Biochemist: The target is mycothiol acetyltransferase from Oerskovia: MTSGTGRATSIEVAFLDDLADDAPSRAELLRALRDVTGAPGQDVFSASADQILTLAEADPDRHVLVVRRDGQVAGVGVLHPGGASDEMLDRLDGARPQDVVVFRGFLVDRHHQGVGVGSSVAAALPALVARLAERLRRKPFTSVVLVVDADNAAGLRAYTRAGFVDRGAYLDAVGRTQHVMALAVV

The starting minibinder is: SLAEIARALYERASGEAFDQFVDRGMVIPPSVEDLFEGLTPEESAEVVRLAVDLYAEEIRRSR

Modelled complex:
């Protein structure tokens, strides 16, 4: 067996709705997700699990992912069919919005960073998108798309290793370069 | 009040801008920086939180 000092870690990603199918279990898991706190941001307003979940609770098209590491909640993310922005759609060769799933609202708890969580999640996205189509009883989605800040080299590498293709970049409203990355899923 | 400023922010910003704010965080863009004039960092964060709540309410109503 691997010793306790080995890097034997288990990273699992699943839909909130697959893990909690009654109101008390869902509420408990949502409380754990709200405790996810990213690395301290230097922006006036940092991304937060609470606001990610607030939007997901308001929008039935935003499907919450629970990231767990060794049984502990380690992160949150959202799969959002139909949520692609114009910047994303312009780079997807005429794809219909409803056939594209956005991966957004991804936040890894600071105590779980640097140990491969982001890479594991990126690798899981094709299966999660396929699972989502099954849950929604619809035809398979054609692609998953996301945006990565050009300064996030680790993210760019993780998504590239997972098979995402850089479809081009744009300047956002505050002058940051954002890469649109997409993965064909069939 | 902070709520009035949050309402103004919500009215000036697009839904895509709010999705960006939630996904990636926010530096105050020039188009709305006047709304944050004189606010402490804590007050600015509260304005953004309140505006995101207004956006969430809009999403609920659009259903």

Structural biologist: Every structure and outcome here is a computer prediction, not a laboratory measurement.

Biochemist: The first variant changes the binder's valine 22 to isoleucine and alanine 56 to arginine. Val22, in helix 2, nestles against target Gln51, Ile52 and Leu55; Ala56, in helix 3, grazes that same target helix. Is predicted binding stronger or weaker?

Structural biologist: Much weaker, with no reliable pose. Either larger side chain might crowd the target helix.

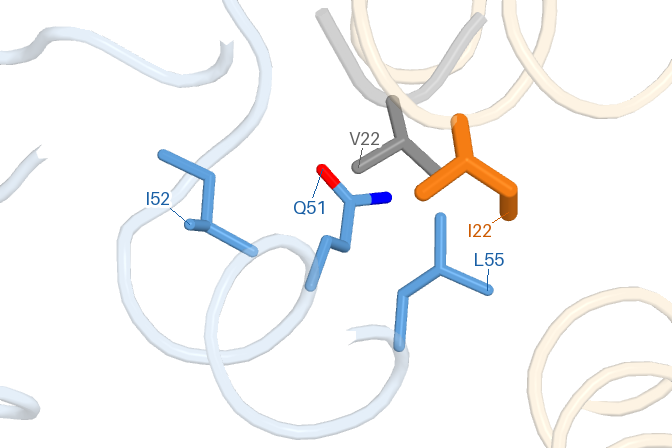
Valine 22 to isoleucine near target Gln51, Ile52 and Leu55, with the old side chain gray, the new orange and target residues blue. Each close-up shows one of several predicted models, with close polar atoms joined by dashes; some don't hold up in repeat predictions, and the text doesn't count them.

Biochemist: In helix 3, Val48 contacts target Phe45 and Tyr55 contacts target Leu55. Would valine 48 to threonine with tyrosine 55 to glutamine be a predicted gain or loss?

Structural biologist: A large loss, with no convincing placement. Both edits probably weaken hydrophobic packing.

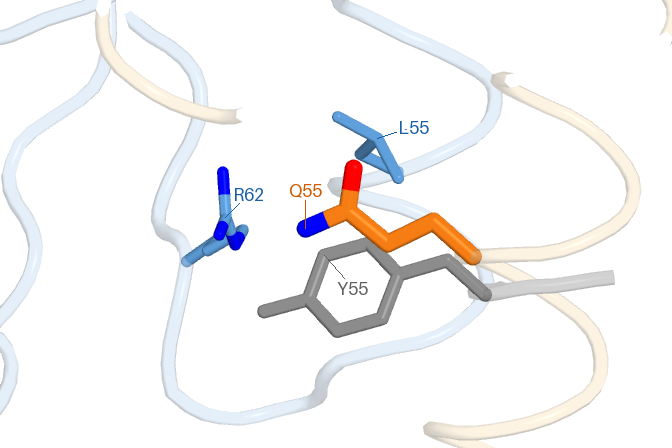
Tyrosine 55 to glutamine near target Leu55 and Arg62.

Biochemist: Verdict on phenylalanine 18 to leucine with methionine 26 to glycine? Phe18 has no lasting target contact. Loop residue Met26 rests on target Phe45 and forms backbone hydrogen bonds with it and Val44.

Structural biologist: Predicted beneficial, so this becomes the incumbent. Leu18 makes no steady contact, Gly26 keeps the backbone bond to Phe45, and binder Ile28 and Phe36 now reach that ring. Glycine may let the loop settle, though Leu18 could also contribute.

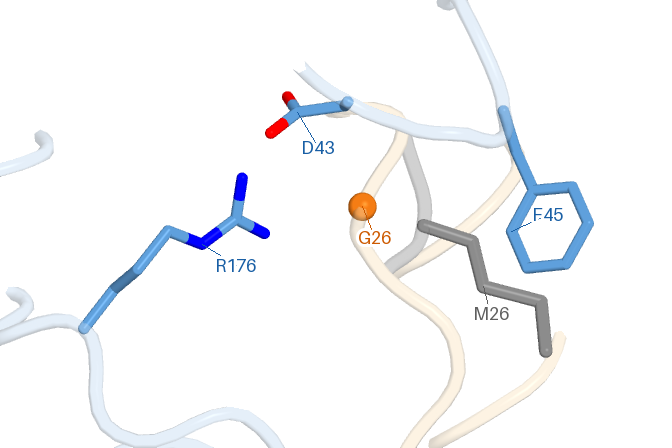
Methionine 26 to glycine near target Asp43, Phe45 and Arg176.

Biochemist: How is modelled recognition affected by glycine 26 to aspartate, at that backbone bond, with arginine 60 to tryptophan, where helix 3 meets target Ala58?

Structural biologist: It suffers badly. Both new residues only brush their former partners, although binder Gly25 gains a backbone bond to target Ser46. Aspartate may disturb a loop shape that glycine permits.

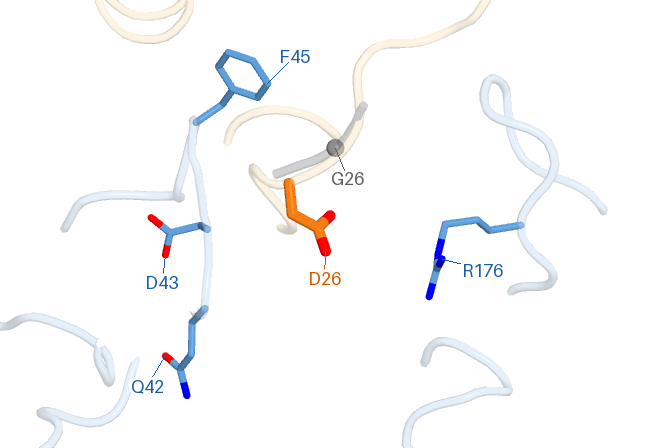
Glycine 26 to aspartate near target Asp43, Phe45 and Arg176.

Biochemist: Next is aspartate 19 to leucine with valine 22 to isoleucine. Asp19, in helix 2, forms salt bridges with target Arg62 and Arg104, while Val22 meets the target helix. Stronger or weaker?

Structural biologist: Predicted far weaker, without a dependable pose. Leucine cannot pair with arginines, but Ile22 has also appeared in a poor variant, so blame is uncertain.

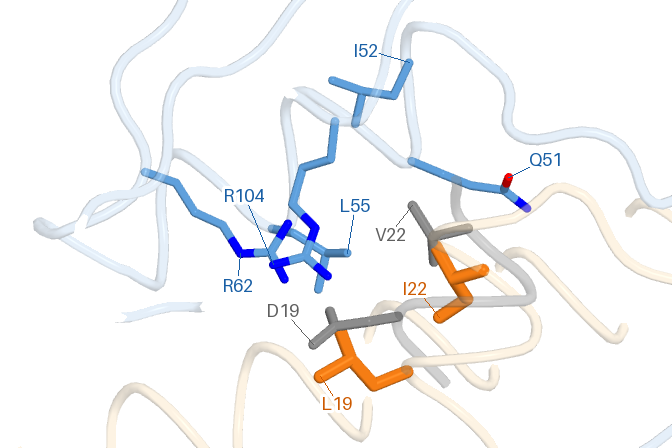
Valine 22 to isoleucine and aspartate 19 to leucine near target Ile52, Leu55, Arg62 and Arg104.

Biochemist: What about aspartate 19 to tyrosine, at those salt bridges, with isoleucine 59 to valine, where helix 3 touches target Ala58 and Asp59? Gain or loss?

Structural biologist: A heavy predicted loss, and the binder finds no clear position. Tyrosine removes the charge and valine shortens a packing side chain; either could matter.

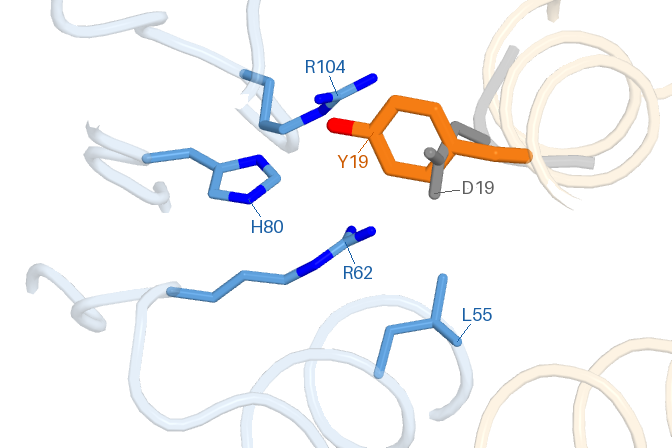
Aspartate 19 to tyrosine, overlaid on the incumbent's pose, near target Arg62 and Arg104.

Biochemist: Your verdict on glycine 26 to lysine with serine 44 to glycine? Gly26 bonds to target Phe45; Ser44, in helix 3, skims target Val44 and Phe45.

Structural biologist: Detrimental in the prediction. Lys26 loses the backbone bond, Gly44 only grazes Phe45, and binder Val48 loses its packing there. Like aspartate, lysine may alter the loop, and glycine could loosen helix 3.

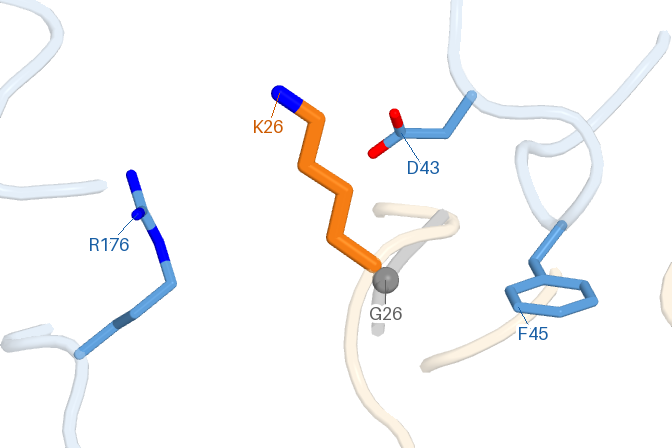
Glycine 26 to lysine near target Asp43, Phe45 and Arg176.

Biochemist: Loop residue Phe36 leans on target Phe45, and Asp53 in helix 3 brushes target Thr54. What do phenylalanine 36 to arginine and aspartate 53 to methionine do to recognition?

Structural biologist: It is predicted to suffer. Arg36 merely skims target Val44, and Met53 has no consistent partner. A charge may suit this hydrophobic corner poorly, or disturb the binder's own packing.

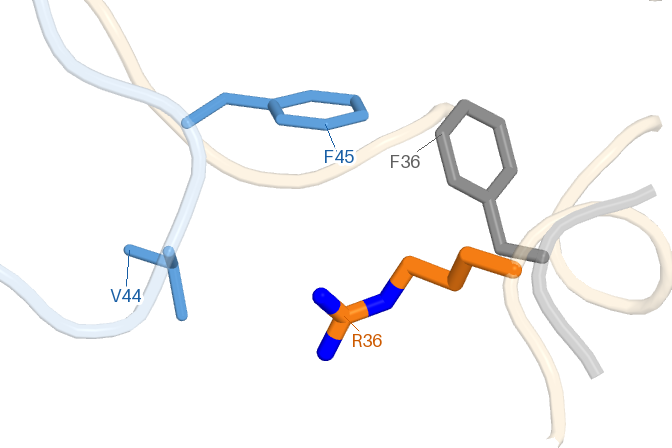
Phenylalanine 36 to arginine near target Val44 and Phe45.

Biochemist: Take aspartate 19 to proline, at the arginine pair, with alanine 56 to valine, lightly touching target Thr54, Leu55 and Ala58. Stronger or weaker?

Structural biologist: Much weaker by prediction, with no trustworthy pose. Proline forfeits the charge and probably distorts helix 2; valine's share is unknown.

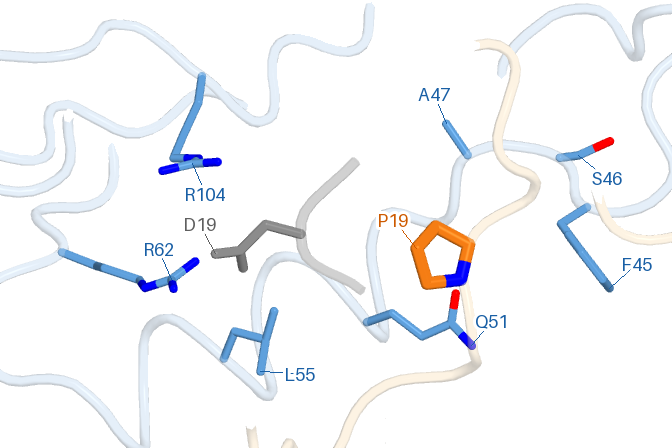
Aspartate 19 to proline, overlaid on the incumbent's pose, near target Leu55, Arg62 and Arg104.

Biochemist: Is valine 22 to serine with proline 29 to alanine a gain or a loss? Val22 sits against target Gln51, Ile52 and Leu55, and loop residue Pro29 against target Val174.

Structural biologist: A large computed loss, with placement unresolved. Serine may underfill a site that isoleucine overfills, while alanine could relax the loop.

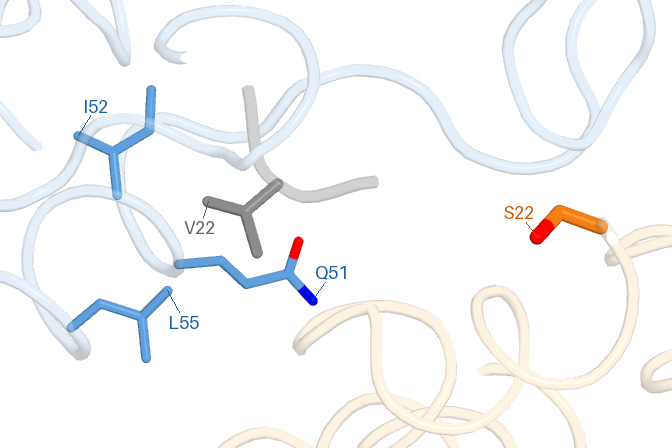
Valine 22 to serine, overlaid on the incumbent's pose, near target Gln51, Ile52 and Leu55.

Biochemist: Verdict on phenylalanine 21 to tyrosine with aspartate 23 to glycine, both in helix 2? Phe21 contacts target Phe45. Asp23 makes a salt bridge with target Arg104 and a hydrogen bond to target Gly105's backbone.

Structural biologist: Predicted detrimental. Tyr21 keeps Phe45 and adds target Val174 and Arg176, and new hydrogen bonds appear elsewhere. Gly23 loses both polar interactions, though, which probably outweighs those additions.

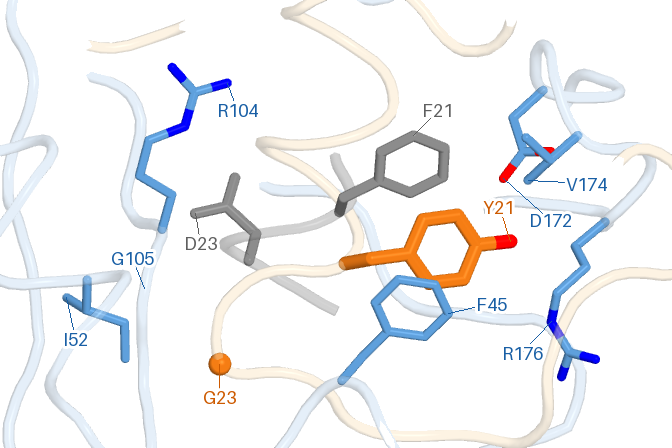
Phenylalanine 21 to tyrosine and aspartate 23 to glycine near target Phe45, Arg104, Gly105 and Val174.

Biochemist: How does recognition respond to valine 48 to tryptophan with arginine 49 to histidine? Val48 contacts target Phe45, and its neighbor Arg49 grazes target Gln51.

Structural biologist: It looks essentially the same in the model, so the incumbent stays. Trp48 still meets Phe45, and His49 settles against Gln51. Position 48 seems to have room for a bigger hydrophobic group.

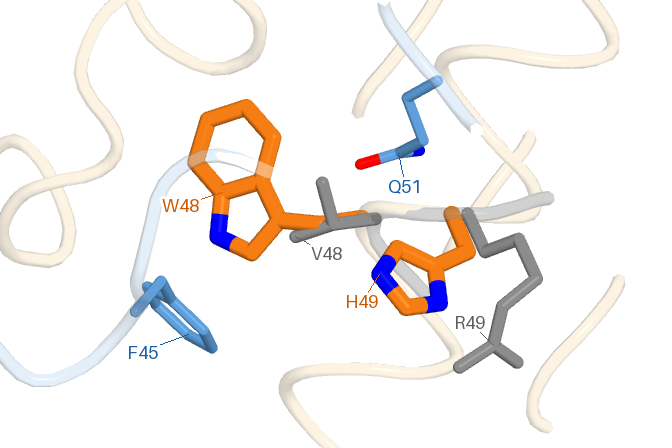
Valine 48 to tryptophan and arginine 49 to histidine near target Phe45 and Gln51.

Biochemist: Ile59 lies against target Ala58 and Asp59, and the binder's terminal Arg63 against target Pro60. Is binding stronger or weaker with isoleucine 59 to tyrosine and arginine 63 to methionine?

Structural biologist: Predicted much weaker, with no credible arrangement. Tyrosine may be too bulky here, but I can't separate the edits.

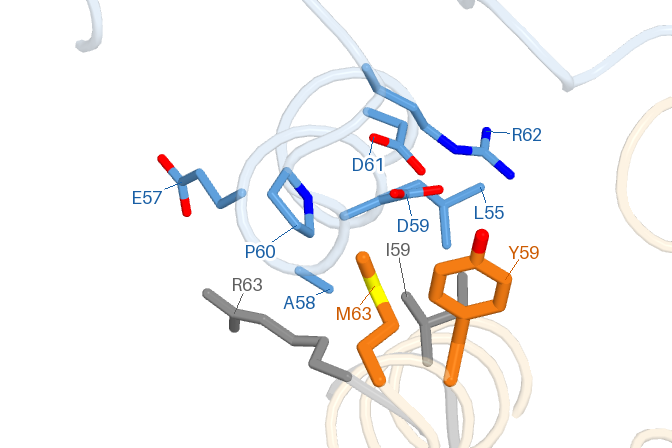
Isoleucine 59 to tyrosine and arginine 63 to methionine, overlaid on the incumbent's pose, near target Ala58, Asp59 and Pro60.

Biochemist: Gain or loss for glutamine 20 to asparagine with glycine 25 to isoleucine? Gln20, in helix 2, hydrogen-bonds to target Asp172; loop residue Gly25 skims target Phase45's stretch of loop and Arg176.

Structural biologist: A large predicted loss. The binder shifts: Asn20 loses Asp172, Ile25 meets target Ser85 and Met88, and binder Val22 leaves target Gln51 and Ile52. Asparagine may be too short, or isoleucine too bulky for the original fit.

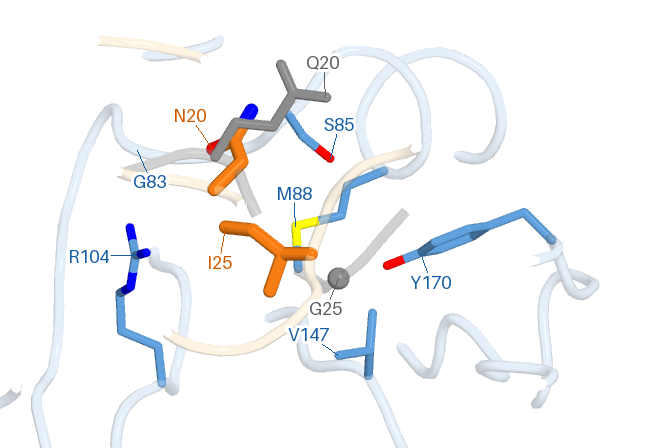
Glycine 25 to isoleucine and glutamine 20 to asparagine, with the incumbent overlaid on the variant's pose, near target Ser85, Met88 and Arg104.

Biochemist: And the verdict on glutamate 16 to histidine with glutamine 20 to phenylalanine? Glu16, in helix 2, touches target Ser85, and Gln20 bonds to target Asp172.

Structural biologist: Detrimental, as modelled. His16 keeps Ser85, and Phe20 lies against target Asp172 and Val174. As with asparagine, the hydrogen bond is gone, which may be the cost.

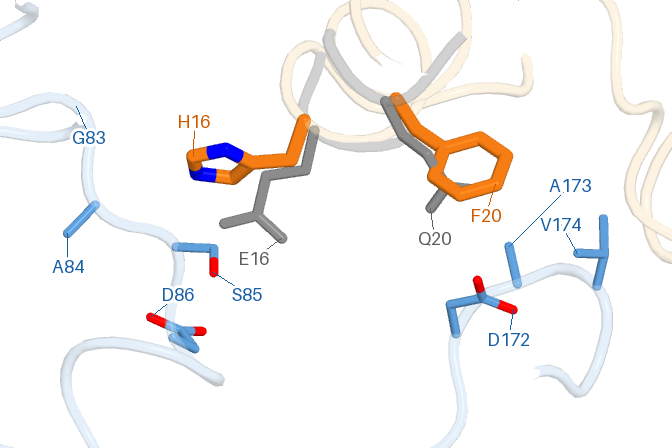
Glutamine 20 to phenylalanine and glutamate 16 to histidine near target Ser85, Asp172 and Val174.

Biochemist: What happens to recognition with aspartate 19 to tryptophan, at target Arg62 and Arg104, plus valine 48 to threonine, at target Phe45?

Structural biologist: Predicted recognition suffers greatly, and the binder moves. Trp19 rests on target Leu55, Thr48 loses steady contact, and binder Asp23 picks up Arg62 while releasing target Gly105. Every replacement of Asp19 removes its charge and fares badly, suggesting an anchor, though each comes with another edit.

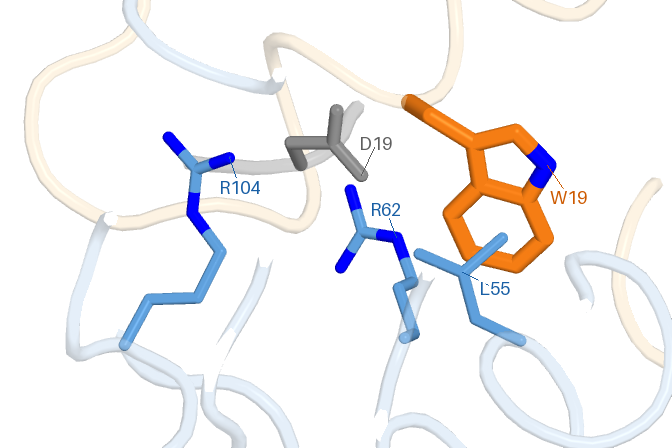
Aspartate 19 to tryptophan near target Leu55, Arg62 and Arg104.

Biochemist: Stronger or weaker with alanine 17 to methionine and arginine 49 to lysine? Ala17, in helix 2, has no regular target partner, and Arg49 brushes target Gln51.

Structural biologist: Predicted stronger, and both edits enter the new incumbent. Met17 makes no steady contact, and Lys49 only grazes target Asp50 and Gln51. Binder Pro29 gains target Ala173, while binder Phe36 leaves target Phe45. These contacts don't explain the improvement.

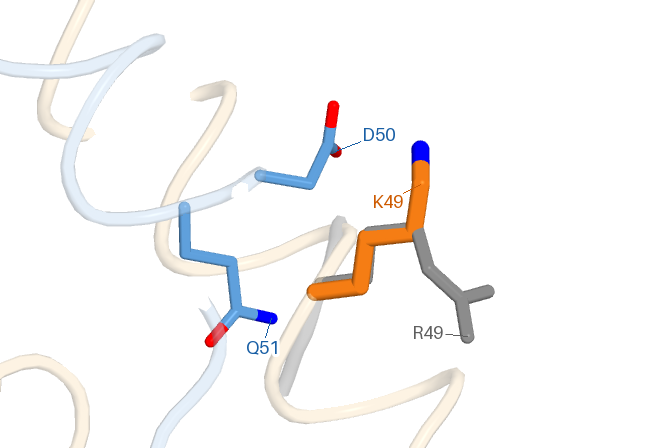
Arginine 49 to lysine near target Asp50 and Gln51.

Biochemist: Would arginine 24 to threonine with isoleucine 59 to lysine be a gain or a loss? Arg24, in helix 2, contacts target Gln178; Ile59 contacts target Ala58 and Asp59.

Structural biologist: A large predicted loss. Thr24 no longer reaches Gln178. Lys59 keeps both partners but brings positive charge near target Arg62, probably causing repulsion.

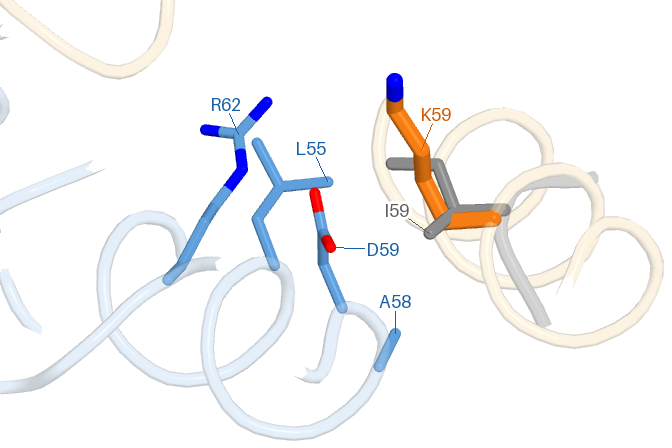
Isoleucine 59 to lysine near target Ala58, Asp59 and Arg62.

Biochemist: Which design is best overall?

Structural biologist: The incumbent, carrying alanine 17 to methionine, phenylalanine 18 to leucine, methionine 26 to glycine and arginine 49 to lysine. It is predicted to bind far better than the start, with a confidently modelled interface: SLAEIARALYERASGEMLDQFVDRGGVIPPSVEDLFEGLTPEESAEVVKLAVDLYAEEIRRSR

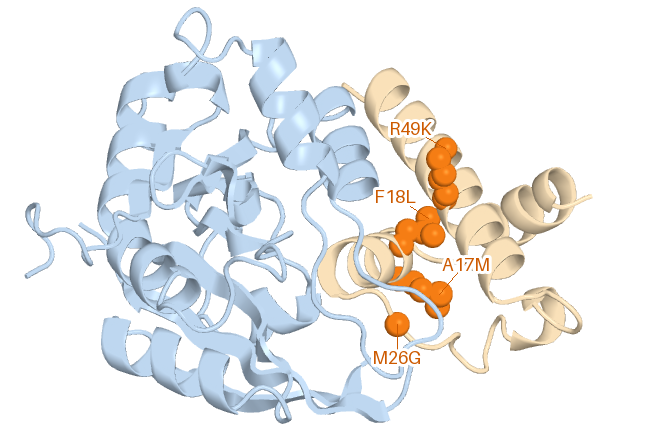
The final complex, with the target pale blue, the binder pale orange and side chains that differ from the start as orange spheres.

Biochemist: So what does this target want from a binder?

Structural biologist: The edits come in pairs, so individual preferences are inferences. The predictions favor aspartates at binder positions 19 and 23, serving target Arg62 and Arg104, and glutamine at 20 to hydrogen-bond with target Asp172. Along the target helix, they favor valine at 22 and the packing of binder Val52, Tyr55 and Ile59. Around target Phe45, they favor glycine at 26 with its backbone bonds, and hydrophobic side chains at 21, 28 and 48. They disfavor removing either aspartate, resizing Val22, adding bulk at 25, making 48 polar, and placing charge at 26 or positive charge at 59.